# Side-chain changes in a nanobody designed against a Caldisphaera JAB1-family protein

The target was a putative metal-dependent protease of the PAD1/JAB1 superfamily from Caldisphaera, possibly a single domain of it. The site combined a largely nonpolar patch of helices and loops with a charged edge near the C-terminus. The binder was a 112-residue nanobody, numbered sequentially rather than by an antibody scheme.

Target sequence: MKIVLGNLSIFLNLLLKFEEESAGLLIGSTKDDIIYPIIAMPVENVLKSRVEFLANPYDMVVGHMVAENYKLSVVSLYHTHPYGMPIPSNKDINGMKMWPIPWIIISRKGIRAWILKEDDKPIELELS

Starting nanobody: EVQLVESGGGLVQAGGSLRLSCVASGITISNHIMAWYRQPPGNERDWVATIYRDRKFYADSVKGRFTVSRDNAKNTLYLQMNSLEPEDTATYYCWDMNTAIWGQGTLVTVSS

All structures and binding outcomes described here were computed by a prediction model, not measured. Each design was built on and compared with the template, the best design up to that point.

## 1. Binder positions 50, 57 and 98

The first design changed threonine 50 to tyrosine, phenylalanine 57 to arginine and asparagine 98 to glutamine. In CDR2, Thr50 had hydrogen-bonded to the target's Met98 backbone and touched Pro100, while Phe57 lay against the target's Lys97, Pro100 and Leu116 to Glu118. In CDR3, the Asn98 backbone had bonded to the target's His64.

Predicted binding was much weaker, with no reliable placement of the nanobody. Crowding at position 50 or a charge in Phe57's partly nonpolar seat could have been responsible.

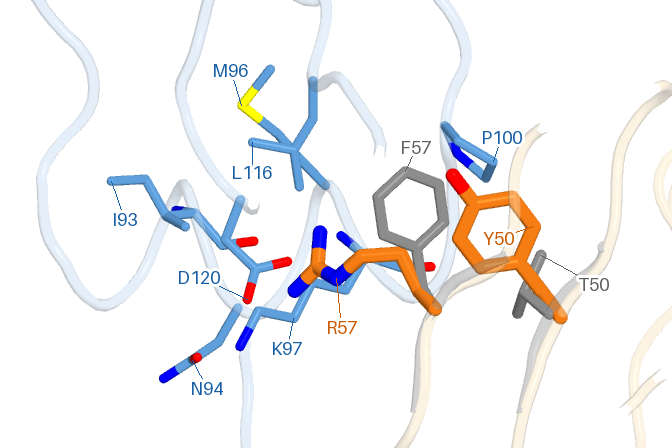
Threonine 50 to tyrosine and phenylalanine 57 to arginine, overlaid on the template's pose near target Lys97, Pro100 and Leu116, with old side chains gray, new ones orange and target residues blue. Here and below, any dashes link polar atoms that lie close in one sampled model; only those that persist from model to model count as bonds in the text.

## 2. Binder positions 50 and 52

This design changed threonine 50 to isoleucine and tyrosine 52 to tryptophan. Both CDR2 residues had rested on the target's Pro100, with Thr50 also bonding to the Met98 backbone.

The pair greatly weakened predicted binding and left the pose uncertain. Isoleucine lacks threonine's hydroxyl, and tryptophan may have been too large beside the proline.

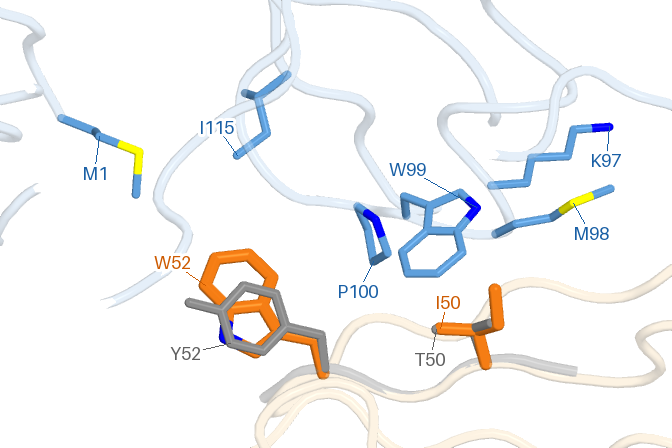
Threonine 50 to isoleucine and tyrosine 52 to tryptophan, overlaid on the template's pose near target Met98, Trp99 and Pro100.

## 3. Binder positions 33, 50 and 54

The changes were isoleucine 33 to tryptophan, threonine 50 to aspartate and aspartate 54 to lysine. Ile33, in CDR1, had contacted the target's Pro100 and Ile101. Thr50 had held the target's Met98 backbone, and Asp54 had grazed its Glu118.

Binding was predicted to be far weaker, and no dependable pose emerged. Aspartate cannot normally donate a hydrogen bond to a backbone carbonyl, a possible cost, though the other changes may have contributed.

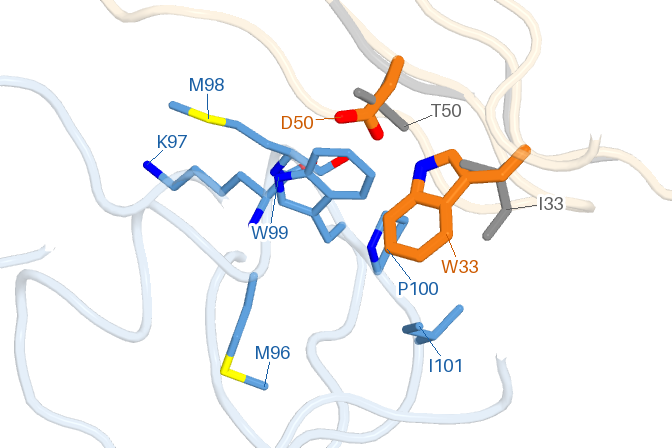
Isoleucine 33 to tryptophan and threonine 50 to aspartate, overlaid on the template's pose near target Met98, Pro100 and Ile101.

## 4. Binder positions 57, 97 and 100

Here phenylalanine 57 was changed to asparagine, methionine 97 to phenylalanine and alanine 100 to leucine. Phe57 had covered the target's Pro100 and neighboring loop. In CDR3, Met97 had touched the target's Met60, Trp99 and Ile101 and bonded to His64 through its backbone, while Ala100 met the target's Val61 and His64.

Much weaker predicted binding followed, without a trustworthy pose. Small, polar asparagine probably could not replace the ring's broad contact, and a rigid ring at position 97 may have fitted poorly.

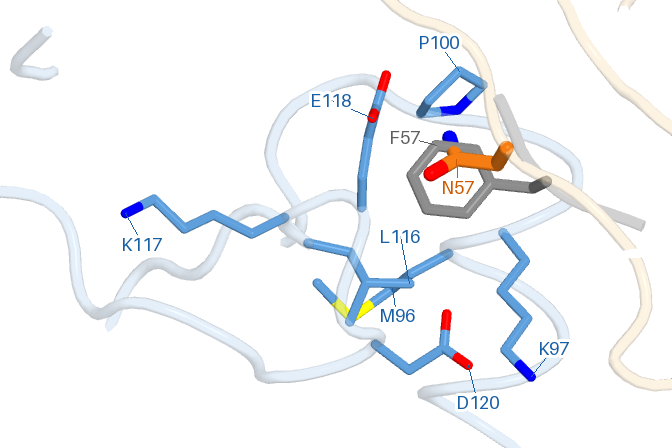
Phenylalanine 57 to asparagine, with target Lys97, Pro100, Leu116 and Glu118.

## 5. Binder positions 32, 97 and 98

This design changed histidine 32 to aspartate, methionine 97 to isoleucine and asparagine 98 to tyrosine. His32 had no consistent target contact. Met97 had reached the target's Met60, Trp99 and Ile101, and the backbones of both Met97 and Asn98 had bonded to its His64.

Predicted binding was stronger, and this design became the template. Asp32 made no consistent contact, Ile97 touched the target's Met60, and Tyr98 kept the backbone bond while lying against His64. Binder Ile33, Tyr52 and Lys56 gained contacts with target Trp99, Ile101 and Glu118, respectively. Compact isoleucine may have let the interface settle differently, but no change was tested alone.

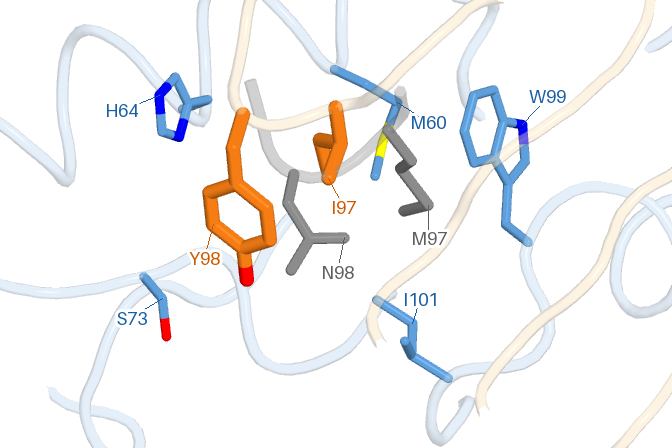
Methionine 97 to isoleucine and asparagine 98 to tyrosine, with target Met60, His64, Trp99 and Ile101.

## 6. Binder positions 33 and 54

Isoleucine 33, which lay against the target's Trp99, was changed to arginine, and aspartate 54, which brushed the target's Glu118, to glycine.

Predicted binding was essentially unchanged, so the template stayed. Arg33 kept the Trp99 contact and added a hydrogen bond to the target's Met98 backbone, while Gly54 had no lasting partner. The cost of shielding a charge from water may have offset the new bond.

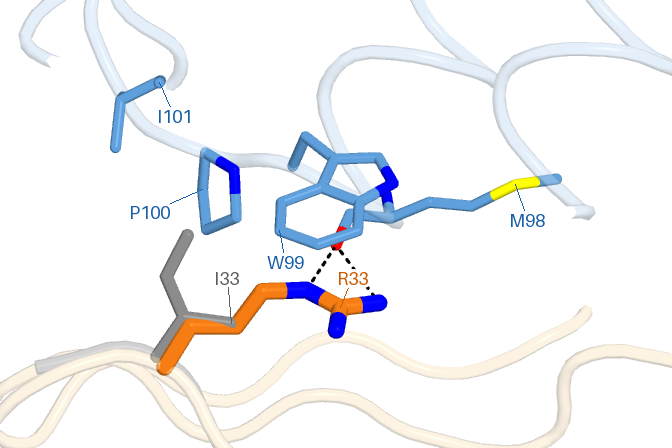
Isoleucine 33 to arginine, with target Met98, Trp99 and Pro100.

## 7. Binder positions 33 and 95

The changes were isoleucine 33 to asparagine and tryptophan 95 to tyrosine. Both residues had touched the target's Trp99, and Trp95, in CDR3, had also covered its Pro57, Met60 and Val61.

This combination made predicted binding much weaker. Asn33 only skimmed the target's Ile101, and Tyr95 held no stable contact. Binder Arg53 gained a salt bridge to target Asp33, but binder Asp60 lost one to target Lys97, and binder Tyr98 no longer lay against His64. The smaller, more polar side chains probably left the nonpolar patch poorly covered.

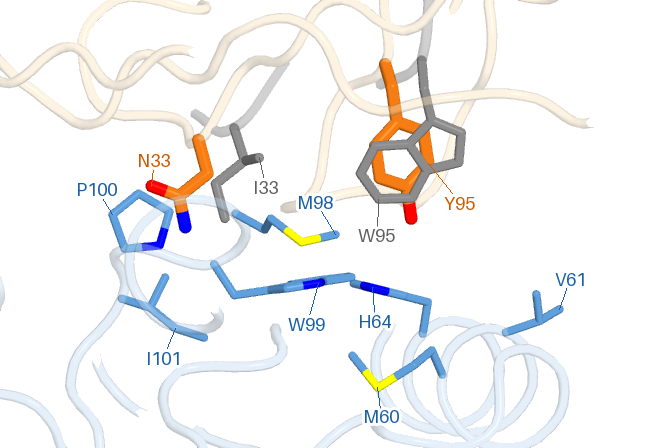
Tryptophan 95 to tyrosine and isoleucine 33 to asparagine, with target Met60, Val61, Trp99 and Ile101.

## 8. Binder positions 53 and 98

This design changed arginine 53 to glycine and tyrosine 98 to asparagine, the starting residue. Arg53 had grazed the target's Met1, and Tyr98 had both lain against and backbone-bonded to its His64.

The result was stronger predicted binding and a new template. Asn98 hydrogen-bonded to His64, Gly53 made no regular contact, and binder Arg55 and Lys56 lost contacts with the target's Glu118. The amide may have suited histidine, or glycine may have eased the CDR2 turn, but the contacts did not clearly explain the gain.

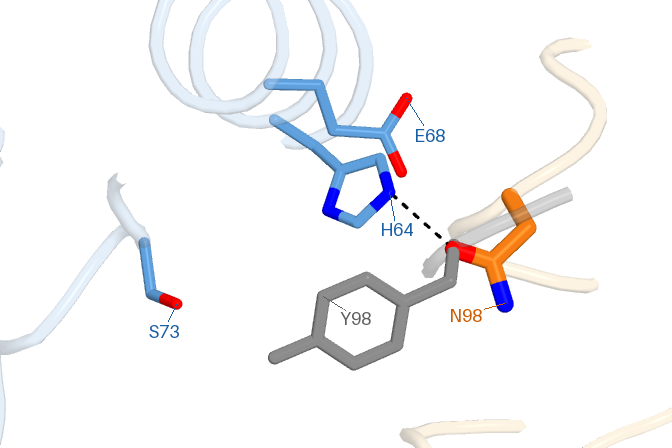
Tyrosine 98 to asparagine, with target His64, Glu68 and Ser73.

## 9. Binder positions 32, 55 and 57

The changes were aspartate 32 to arginine, arginine 55 to glutamate and phenylalanine 57 to tryptophan. Asp32 had brushed the target's His64. Arg55 had bonded to the target's backbone at Pro100 and Leu116, and Phe57 had touched both, along with Lys97 and Lys117.

Predicted binding came out far weaker. Arg32 found no partner, Glu55 moved to the target's Lys117 and Glu118, and Trp57 added Glu118 to the old ring's contacts, each of the latter two bonding to the target's backbone. Binder Thr50 and Ile97 also gained contacts, but Ile33 and Tyr52 came off the target's Trp99 to Ile101. The larger ring or the reversed charge may have pulled the binder away from this central patch.

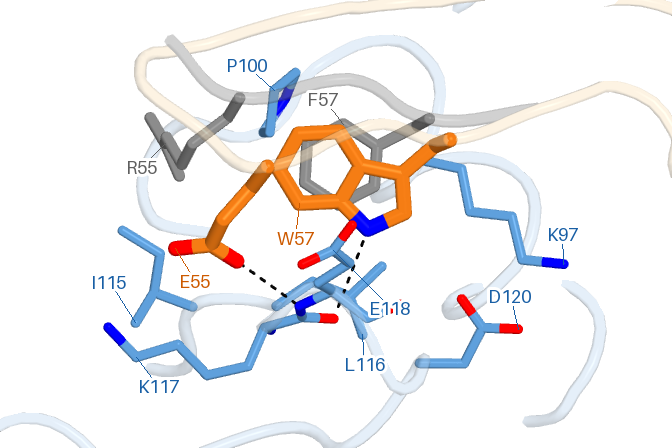
Phenylalanine 57 to tryptophan and arginine 55 to glutamate, with target Pro100, Leu116, Lys117 and Glu118.

## 10. Binder positions 55 and 97

Arginine 55 was changed to aspartate and isoleucine 97 to glutamate. Arg55 had bonded to the target's Pro100 and Leu116 backbone, and Ile97 had lightly touched its Met60, Val61 and His64.

The model predicted much weaker binding and could not place the binder with confidence. One new carboxylate would have faced a largely nonpolar helix and the other an acidic stretch of loop, both plausibly unfavorable.

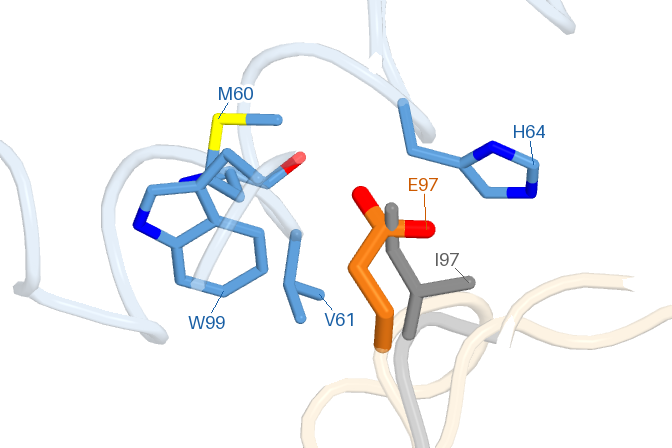
Isoleucine 97 to glutamate, overlaid on the template's pose near target Met60, Val61 and His64.

## 11. Binder positions 33, 54 and 55

This design changed isoleucine 33 to arginine, aspartate 54 to tyrosine and arginine 55 to tyrosine. Ile33 had contacted the target's Trp99 and Pro100, Asp54 had skimmed its Glu118, and Arg55 had bonded to its backbone.

Predicted binding was far weaker than the template's. Arg33 behaved as in design 6, Tyr54 had no stable contact, and Tyr55 lay on the target's Lys117 and Glu118 without the backbone bonds. Since Arg33 had been tolerated earlier, the adjacent bulky rings were the likelier cause.

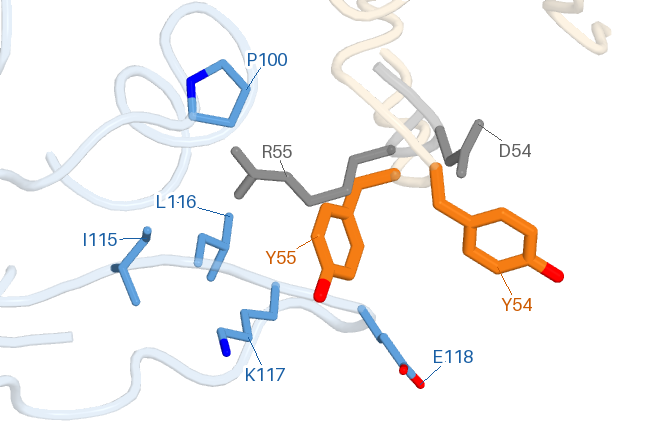
Arginine 55 to tyrosine and aspartate 54 to tyrosine, with target Leu116, Lys117 and Glu118.

## 12. Binder positions 55 and 100

The changes were arginine 55 to threonine and alanine 100 to leucine. Arg55 had bonded to the target's Pro100 and Leu116 backbone, and Ala100 had touched its Val61.

Together they strengthened predicted binding and were carried forward. Thr55 merely brushed the target's Lys117, so arginine's bonds were dispensable here. Leu100 kept Val61 and reached the target's Met65. Wider nonpolar coverage of the helix was a plausible reason, although leucine was never tested alone and had not rescued design 4.

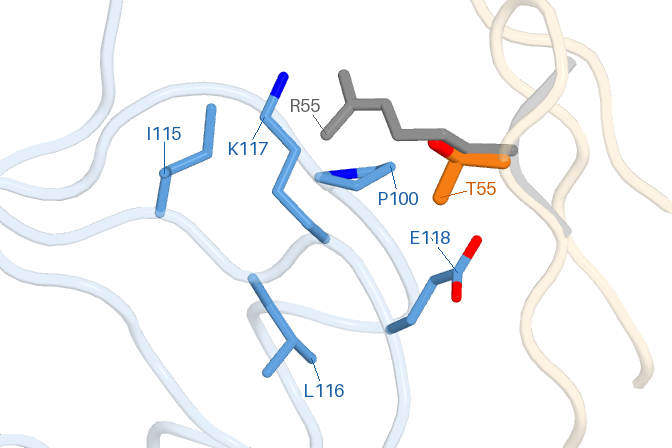
Arginine 55 to threonine, with target Pro100, Leu116 and Lys117.

## 13. Binder positions 96 and 100

Aspartate 96, which grazed the target's Val61, was changed to arginine, and leucine 100, which covered Val61 and Met65, to glycine.

Predicted binding became much weaker. Arg96 made no lasting contact, and Gly100 scarcely reached Val61. Binder Ile97 gained the target's Trp99, but binder Ile33, Tyr37 and Thr50 each lost packing. Removing leucine probably uncovered the helix, though the charge reversal could also have disturbed CDR3.

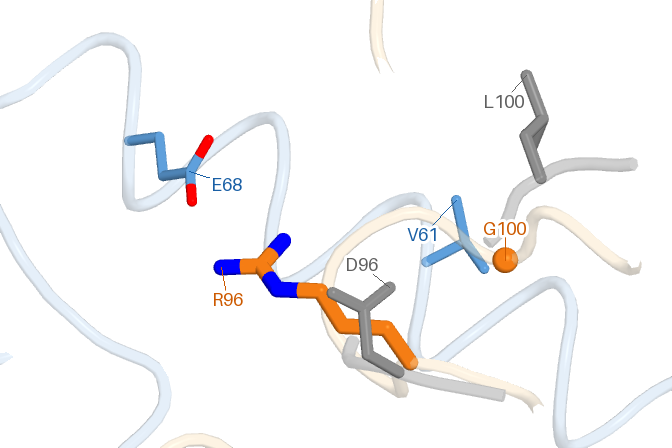
Leucine 100 to glycine and aspartate 96 to arginine, with the template overlaid on the new pose near target Val61 and Glu68.

## 14. Binder positions 57, 97 and 98

This design changed phenylalanine 57 to tryptophan, isoleucine 97 to asparagine and asparagine 98 to tyrosine. Phe57 had spanned the target's Lys97, Pro100 and Leu116 to Glu118. Ile97 had touched the target's Met60 and His64, and Asn98 had bonded to that histidine.

Binding was expected to be far weaker, and the pose was unresolved. Tyr98 had been accommodated in design 5, which pointed toward the larger ring at 57 or the polar residue at 97.

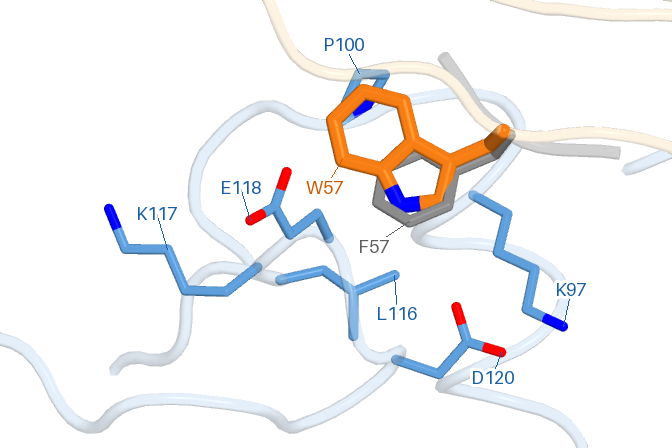
Phenylalanine 57 to tryptophan, with target Lys97, Pro100, Leu116 and Glu118.

## 15. Binder positions 55, 96 and 97

The changes were threonine 55 to tyrosine, aspartate 96 to isoleucine and isoleucine 97 to arginine. Thr55 and Asp96 had lightly touched the target's Lys117 and Val61, respectively, and Ile97 had lain against its Met60 and His64.

The three gave much weaker predicted binding. Tyr55 rested on Lys117, Ile96 had no consistent contact, and Arg97 retained only Met60. Binder Ile33 gained the target's Pro100, while binder Thr50 lost its packing against Met98. A charge beside methionine may have been costly, as may the loss of Asp96.

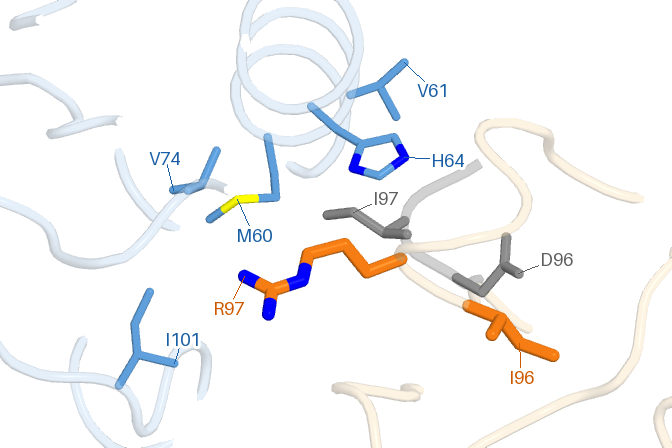
Isoleucine 97 to arginine and aspartate 96 to isoleucine, with target Met60, Val61 and His64.

## 16. Binder positions 58, 97 and 100

This design changed tyrosine 58 to histidine, isoleucine 97 to leucine and leucine 100 to threonine. Tyr58, in CDR2, had grazed the target's Lys97. Ile97 had contacted the target's Met60 and His64, and Leu100 its Val61 and Met65.

Predicted binding was much weaker. His58 had no stable partner, Leu97 exchanged His64 for the target's Trp99, and Thr100 exchanged Met65 for His64. Binder Ile33 lost Trp99, and binder Asn98 lost its bond to His64. Threonine was probably too short to reach Met65, and leucine's different branching may have shifted CDR3.

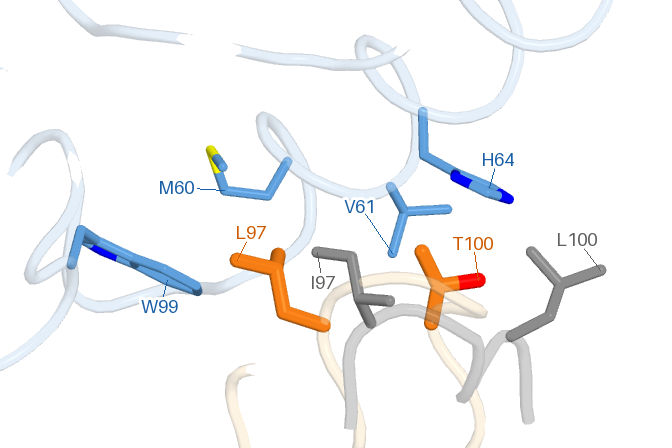
Leucine 100 to threonine and isoleucine 97 to leucine, with the template overlaid on the new pose near target Met60, Val61, His64 and Trp99.

## Final design and target preferences

Design 12 was the best overall, with a confidently modelled interface and far stronger predicted binding than the start. It carried histidine 32 to aspartate, arginine 53 to glycine, arginine 55 to threonine, methionine 97 to isoleucine and alanine 100 to leucine.

Final nanobody: EVQLVESGGGLVQAGGSLRLSCVASGITISNDIMAWYRQPPGNERDWVATIYGDTKFYADSVKGRFTVSRDNAKNTLYLQMNSLEPEDTATYYCWDINTLIWGQGTLVTVSS

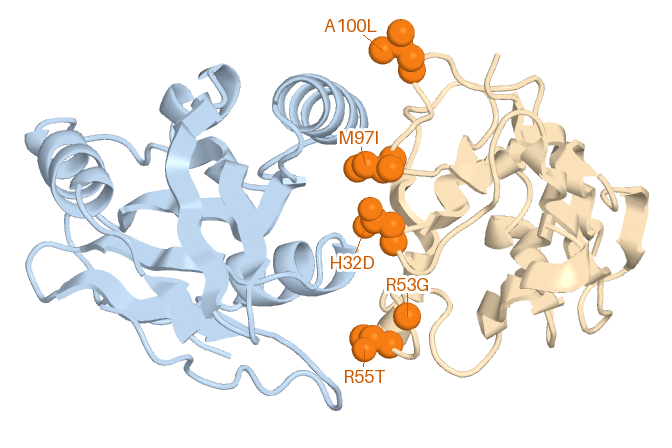
The final complex, with the target pale blue, the binder pale orange and side chains that differ from the start as orange spheres.

The predictions favored nonpolar coverage of the target's helix by CDR3: a large tryptophan at 95 over target Pro57, Met60, Val61 and Trp99, a compact isoleucine at 97 against Met60, and a leucine at 100 long enough to reach Met65. Asparagine at binder position 98 supplied a hydrogen bond to the target's His64.

Around the target's Trp99 and Pro100, they favored the binder's original Ile33, the small hydrogen-bonding Thr50, and aromatic Tyr52 and Phe57, with a small neutral residue at 55. The framework also took part: binder Tyr37 and Trp102 touched target Pro57, binder Trp47 touched target Lys97 and Met98, and binder Asp60 and Lys63 formed salt bridges with target Lys97 and Asp120.

The predictions disfavored designs that replaced binder Thr50, Phe57, Trp95 or Asp96, put a polar or charged residue at 97, placed an acid or tyrosine at 55, or shortened Leu100. Because changes always came in groups, these preferences were inferred from combinations rather than established for single residues.